# Editing a minibinder against a Pseudonocardia DUF1871 protein

The target is a DUF1871 domain-containing protein from Pseudonocardia, or possibly one domain of it: MAEHRGGDTTSARATAIRALLNEWDFIGVVPHGVRDEYDCLILELGEHLDRGAGADEVQAYLSAELVTHFGLSGGRTPAGDEFVVGLLALGT

The starting design is an 86-residue minibinder: SFEEAFEELKRLAEKFKDHHPHLSKYIIEKIEEIPEIREEVERVIEEMKKKKPFEELDPNKVEDIQLYLELLKKLLDVIAEYEASQ

Predicted starting complex, target first:
């Protein structure tokens, strides 16, 4: 059965999360017109905001997803740190 | 041959469909649209097969997901270089 990926993405918050993910664009696909590569992260990031997760918890989630889902070597970057700041600002 | 290499790529994309489905689709469609890059695409595919045969790649292994993304990024670079020259 389908996983929790690709759920309803029409909420104002989901739209904002997608925009931040596409701004980060850690794979570099948005200039080619691929704007849905990161949609699988939207619901879980929203859940982090709902329970008031802090930056360290969001960073841990993202580091794990970058490695195990996206196949990146992981590690924090300034662009990823900016994403986390912008994401947490949505929860205020 | 390019045709054989490209069929292997399409099979690999189906095997890894849960990890980069939108990027994979974009790359495959672009390769079909741009015959001018086929020799370089074949070269990239054959280079990556030397690291690990595609039939041995396992989408449940992190190291193999990393190899798949490396392949996709190399192919994306080929497409981007061609498009920048147009």

The site spans two stretches of the target. One offers nonpolar I27, V29 and V34, along with H32 and acidic D36 and E37; the other runs from V67 to L72. The binder meets them with helix 4 and with a segment running from the end of helix 1 through a loop into helix 2.

All structures and binding outcomes here are computed, and none has been measured. Each design edits the best binder so far, called the template, and its edits carry forward only if it becomes the new template.

## 1. H22N

Binder H22, in helix 2, lies against target D36 and E37, hydrogen bonding to D36 and, through its backbone, to E37. Can asparagine take its place?

The design is about as likely to bind, by the model, so the template stands. N22 loses the target E37 contacts but bonds to both the side chain and backbone of D36, which may compensate.

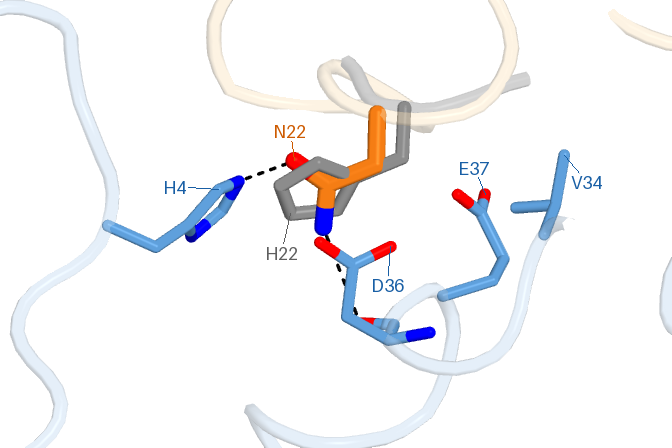
H22N near target H4, V34, D36 and E37, with the old side chain gray, the new one orange and target residues blue. These views use one predicted model apiece and draw its polar contacts as dashes; the discussion ignores those that don't recur across predictions.

## 2. Q66M

In helix 4, binder Q66 rests against target G71. What happens with nonpolar methionine?

Predicted binding hardly changes, and Q66 stays. M66 also touches target G71, suggesting that this contact does not need an amide.

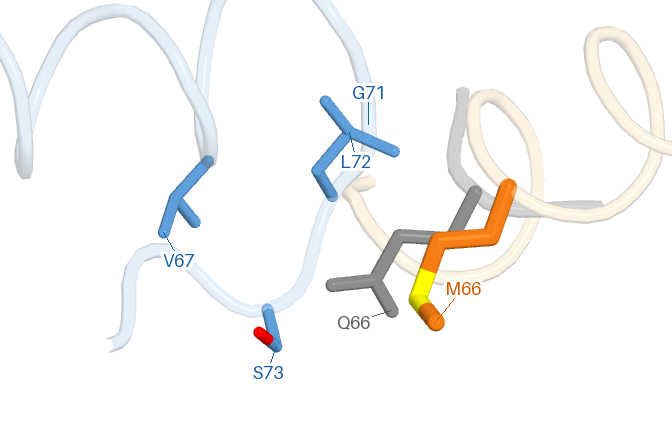
Q66M beside target V67, G71, L72 and S73.

## 3. I65A and L76F

On helix 4, binder I65 touches target G71, and binder L76 touches target H32. What comes of shrinking the first and enlarging the second?

This design is expected to be a far weaker binder. The model cannot place it reliably, so there are no new contacts to interpret. Lost packing, crowding by the ring, or both could be responsible.

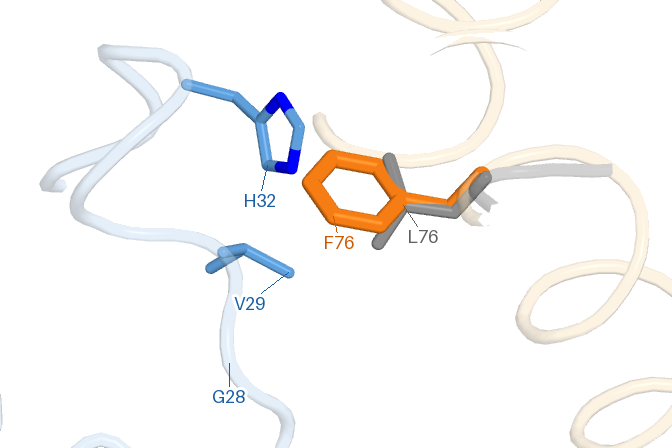
L76F laid onto the earlier design's pose, with target G28, V29 and H32.

## 4. E83W

Binder E83, late in helix 4, only grazes target H32. Does a large tryptophan make a difference?

It gives about as good a predicted binder, and the template is unchanged. W83 makes no consistent target contact, probably because it lies at the fringe of the site.

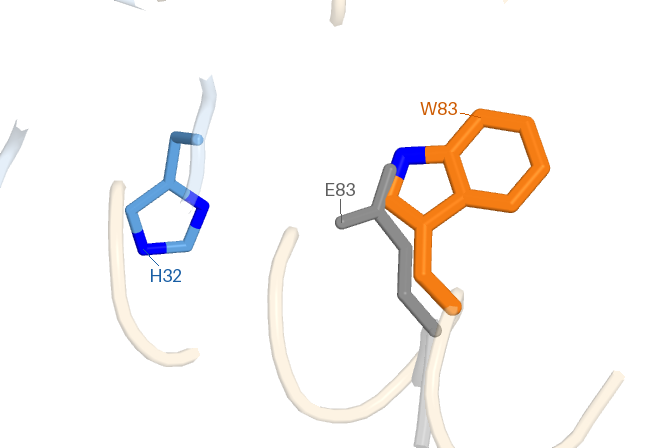
E83W with target H32.

## 5. H19N and V62P

Binder H19, in helix 1, hydrogen bonds to the backbone of target H69, while binder V62, in helix 4, meets target V67 and T68. How do asparagine and proline fare?

Together they make a better predicted binder, which becomes the template. N19 keeps the bond, and P62 touches only target V67. Elsewhere, binder I65 reaches target F70, the backbone of binder D18 bonds to target H69, and binder K73 bonds to the backbone of target I27. The binder may sit more snugly, though neither edit can be credited alone.

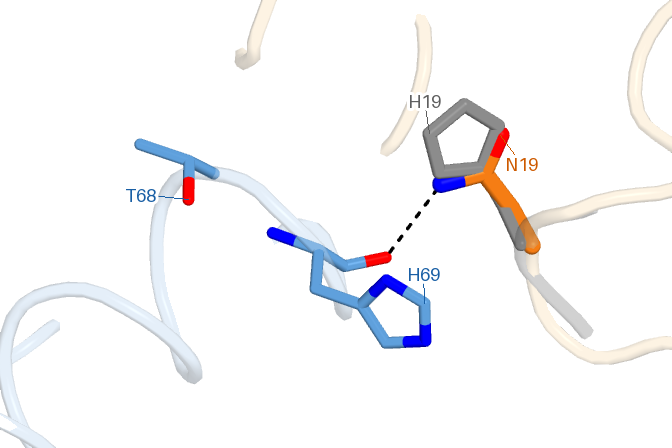
H19N beside target T68 and H69.

## 6. Y26F

Binder Y26, in helix 2, contacts target H32 and V34 and hydrogen bonds to the H32 backbone. What if its hydroxyl is removed?

The design is expected to be a stronger binder and is the new template. F26 loses the target H32 contacts but keeps V34. Perhaps the hydroxyl's bond did not repay the cost of shedding water.

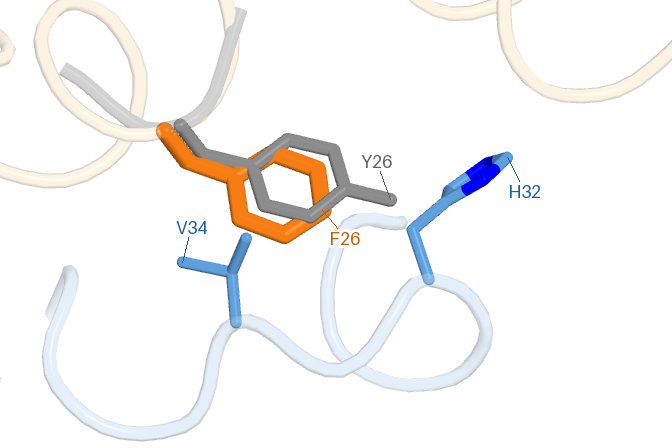
Y26F with target H32 and V34.

## 7. F26I

The ring of binder F26 leans on target V34. Will branched isoleucine serve there?

By the model, this design is much less likely to bind. I26 still meets target V34, and binder H20 gains contact with target I27, but hydrogen bonds from the binder's N19 backbone to target H69 and from binder K73 to target I27 disappear. A flat ring may help seat the wider interface.

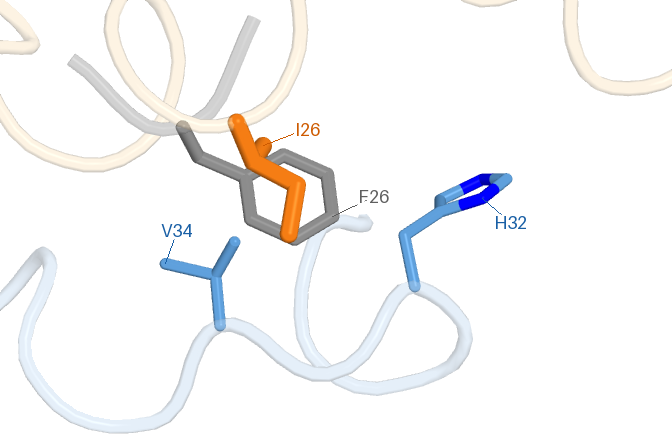
F26I with target H32 and V34.

## 8. L69Q

Binder L69, in helix 4, sits against target L72. How does polar glutamine do?

The result is a far poorer predicted binder. Q69 trades that contact for a hydrogen bond to the target F70 backbone, while binder D18 and H20 lose their bonds to target H69 and F70, respectively. This spot probably needs nonpolar packing that an amide cannot supply.

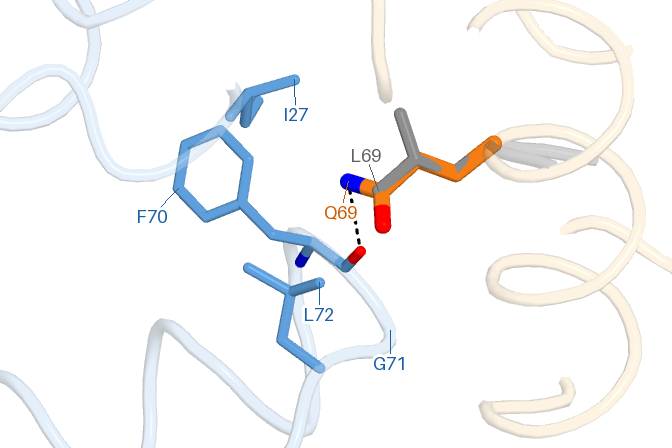
L69Q among target I27, F70, G71 and L72.

## 9. F26M and L76Q

Binder F26 touches target V34, and binder L76 touches target H32. What follows when flexible methionine and glutamine replace them?

A much weaker binder is expected. Both contacts persist, binder H20 reaches target I27, and binder H22 bonds to the target D36 backbone, but the binder's N19 backbone loses its bond to target H69. Losing the ring, adding polarity, or both may be the cause.

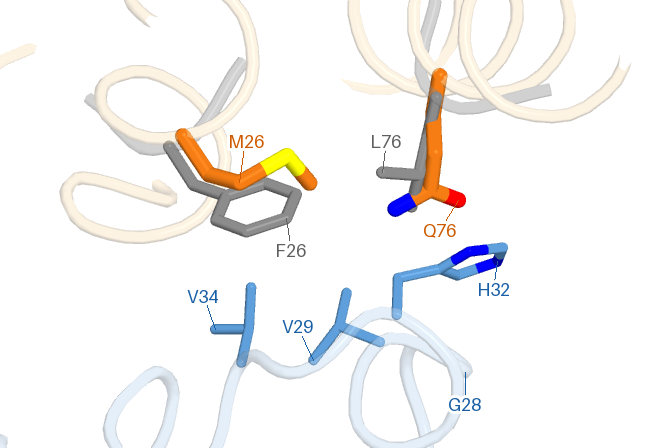
L76Q and F26M with target G28, V29, H32 and V34.

## 10. H20N

From the loop, binder H20 hydrogen bonds to target E37 and the F70 backbone, and also rests on F70. What does the smaller asparagine do?

The model finds this design more likely to bind, and it becomes the template. N20 keeps only the bond to target E37, while binder L23 gains packing against E37. Histidine may have fitted awkwardly, although the contacts do not clearly explain the gain.

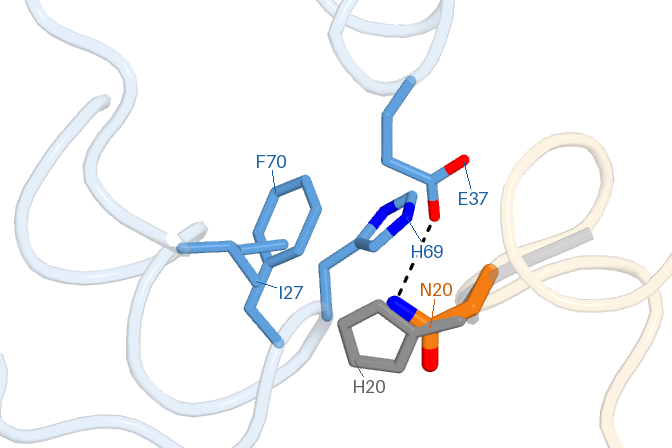
H20N among target I27, E37, H69 and F70.

## 11. P62A

Binder P62, early in helix 4, contacts target V67. Is alanine interchangeable with it?

Alanine gives a poorer predicted binder. A62 still touches target V67, so the difference may lie in proline's rigid ring, which could steady the start of the helix.

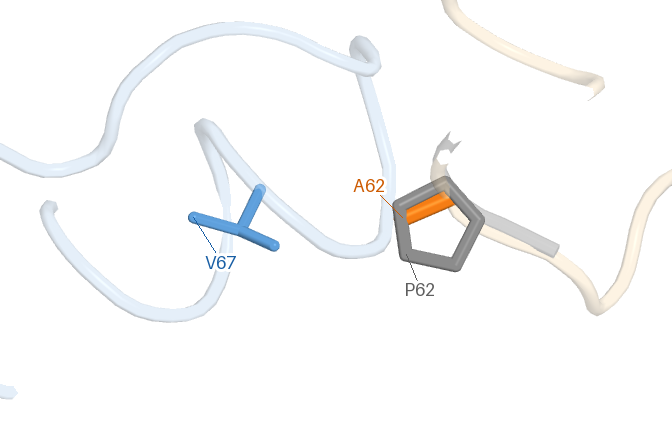
P62A beside target V67.

## 12. I65T

Binder I65 now lies across target F70 and G71. What about threonine, similarly branched but smaller and polar?

The design is far less likely to bind, by the model. T65 touches the same residues, but presumably offers less nonpolar surface and a hydroxyl that is costly to bury.

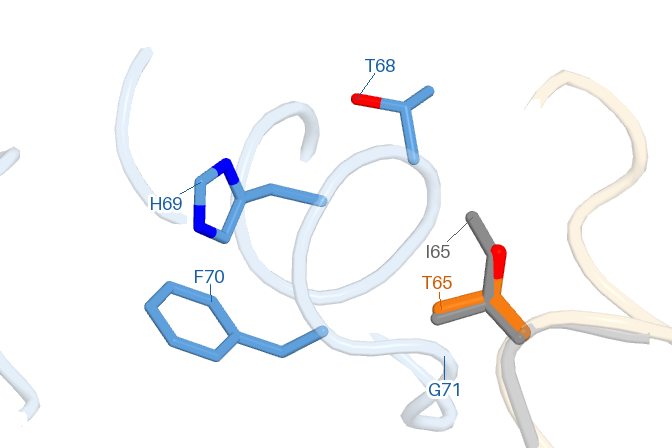
I65T with target T68, H69, F70 and G71.

## 13. L69V

In the template, binder L69 bridges target I27 and L72. Can the shorter valine do that job?

This is a much poorer predicted binder. No dependable bound arrangement emerges, so contacts cannot explain it. Taken with L69Q, it suggests that the position needs reach as well as nonpolar character.

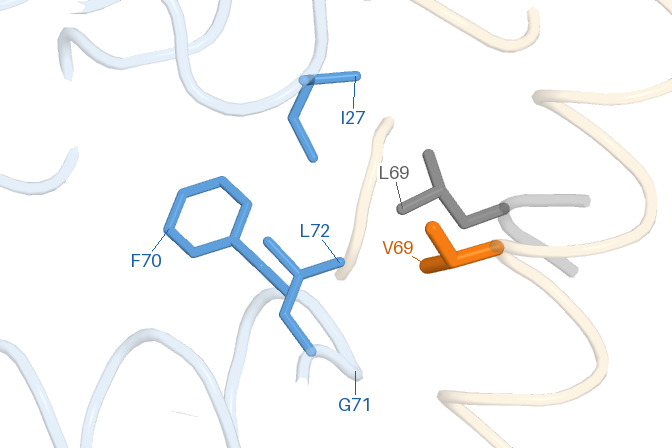
L69V with target I27, F70, G71 and L72.

## 14. I65L

Binder I65 covers target F70 and G71. Does moving its branch point, by changing to leucine, matter?

The design is expected to be a far weaker binder. L65 meets target T68 and G71 and leaves F70; binder Q66 also loses target G71, and binder L69 loses target I27. Since leucine is just as large and nonpolar, isoleucine's shape seems to count.

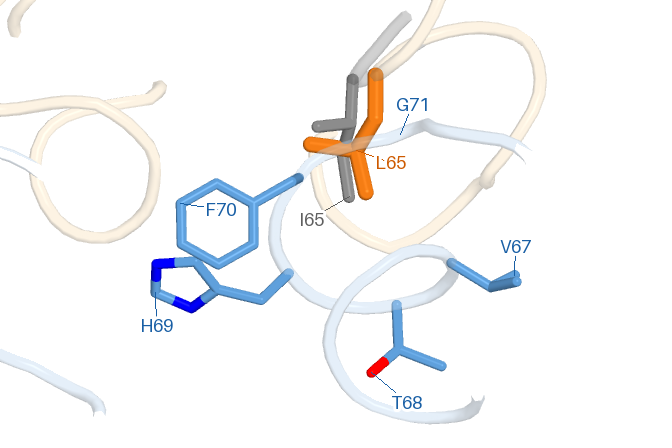
I65L with target V67, T68, H69, F70 and G71.

## 15. L23M

Binder L23, in helix 2, touches target V29 and E37, and its backbone bonds to E37. How does the longer methionine compare?

By the model, binding becomes less likely. M23 keeps the bond and target V29 but exchanges packing on E37 for I27. The flexible chain may fill this space less well than leucine.

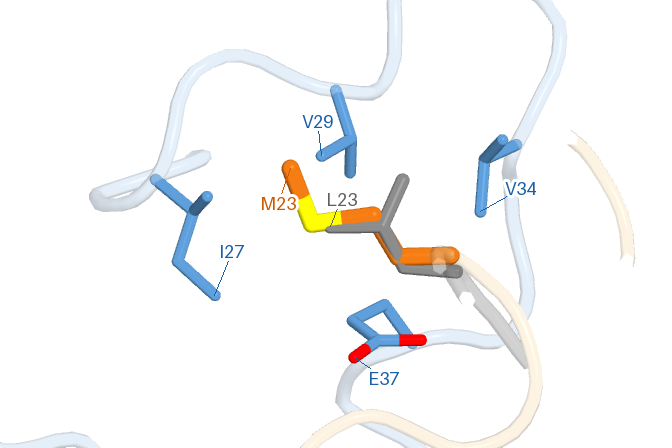
L23M among target I27, V29, V34 and E37.

## 16. A80I

Binder A80, in helix 4, just brushes target H32. What does added bulk bring?

It yields a far poorer predicted binder. I80 does settle against target H32, but binder L23 loses its packing on target E37. The larger side chain may nudge the binder out of position.

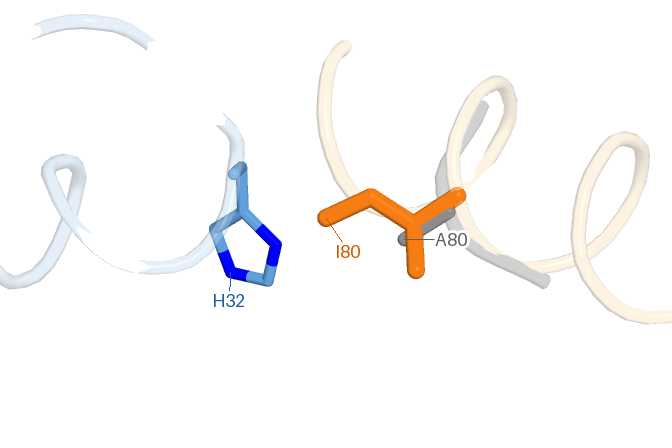
A80I beside target H32.

## 17. H22K

Binder H22 contacts and hydrogen bonds to acidic target D36 and E37. How does positively charged lysine fare?

A much weaker binder is expected. K22 touches both acids but bonds to neither, and binder L23 loses its packing on target E37. As asparagine was tolerated, hydrogen bond geometry probably matters more here than opposite charge.

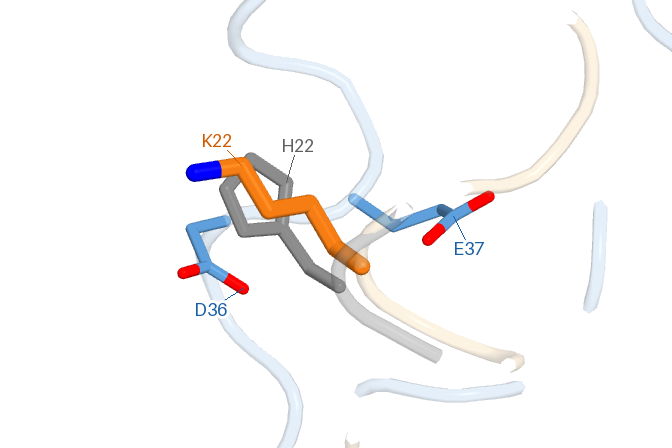
H22K with target D36 and E37.

## 18. N20F

Binder N20, in the loop, hydrogen bonds to target E37. What happens with phenylalanine, whose side chain cannot make that bond?

The design is a better predicted binder and becomes the template. F20 nestles against target I27, E37 and F70, and this packing plausibly outweighs the lost bond. Since both asparagine and phenylalanine improve on histidine, size alone does not explain this position.

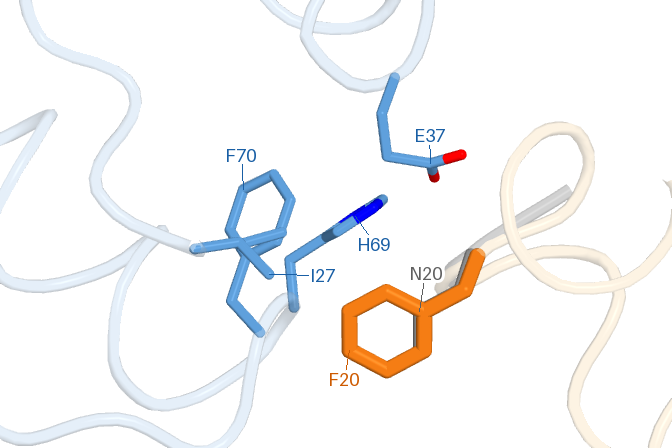
N20F among target I27, E37, H69 and F70.

## The final design and what the target wants

Design 18 is the best overall. It carries H19N, H20F, Y26F and V62P and is expected to be a far stronger binder than the start, with a confidently modelled interface.

Its sequence is: SFEEAFEELKRLAEKFKDNFPHLSKFIIEKIEEIPEIREEVERVIEEMKKKKPFEELDPNKPEDIQLYLELLKKLLDVIAEYEASQ

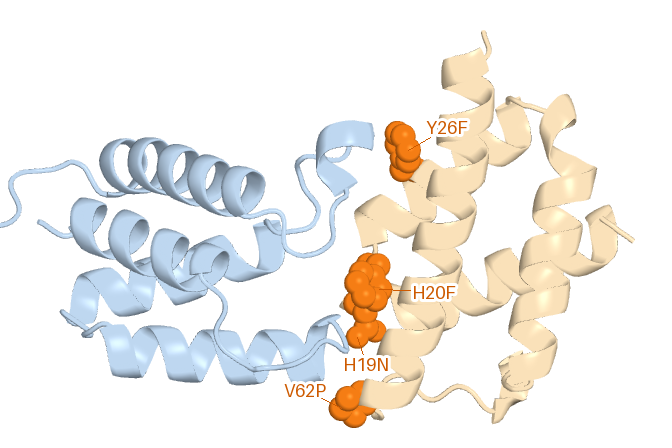
The whole final complex, with the target pale blue, the binder pale orange and side chains that differ from the start as orange spheres.

The predictions favor closely fitted nonpolar side chains. On the binder, that means phenylalanine at 20 against target I27 and F70, leucine at 23 against target V29 and E37, and phenylalanine at 26 against target H32 and V34. Along helix 4, they favor proline at 62 by target V67, isoleucine at 65 over target H69 to G71, and leucine at 69 between target I27 and L72. Binder L76 remains against target H32, though it was never edited alone.

Hydrogen bonds surround this packing: binder D18 and N19 to target H69, binder K73 to the target I27 backbone, and the backbones of binder H22 and L23 to target E37. Binder position 22 suits histidine or asparagine, either of which bonds to target D36. Positions 66 and 83 each tolerate the one edit tried.

The predictions argue against lysine at binder position 22, methionine at 23, isoleucine at 26, alanine at 62, added bulk at 80, and polar or reshaped side chains at 65 and 69, where even conservative edits sharply reduce predicted binding.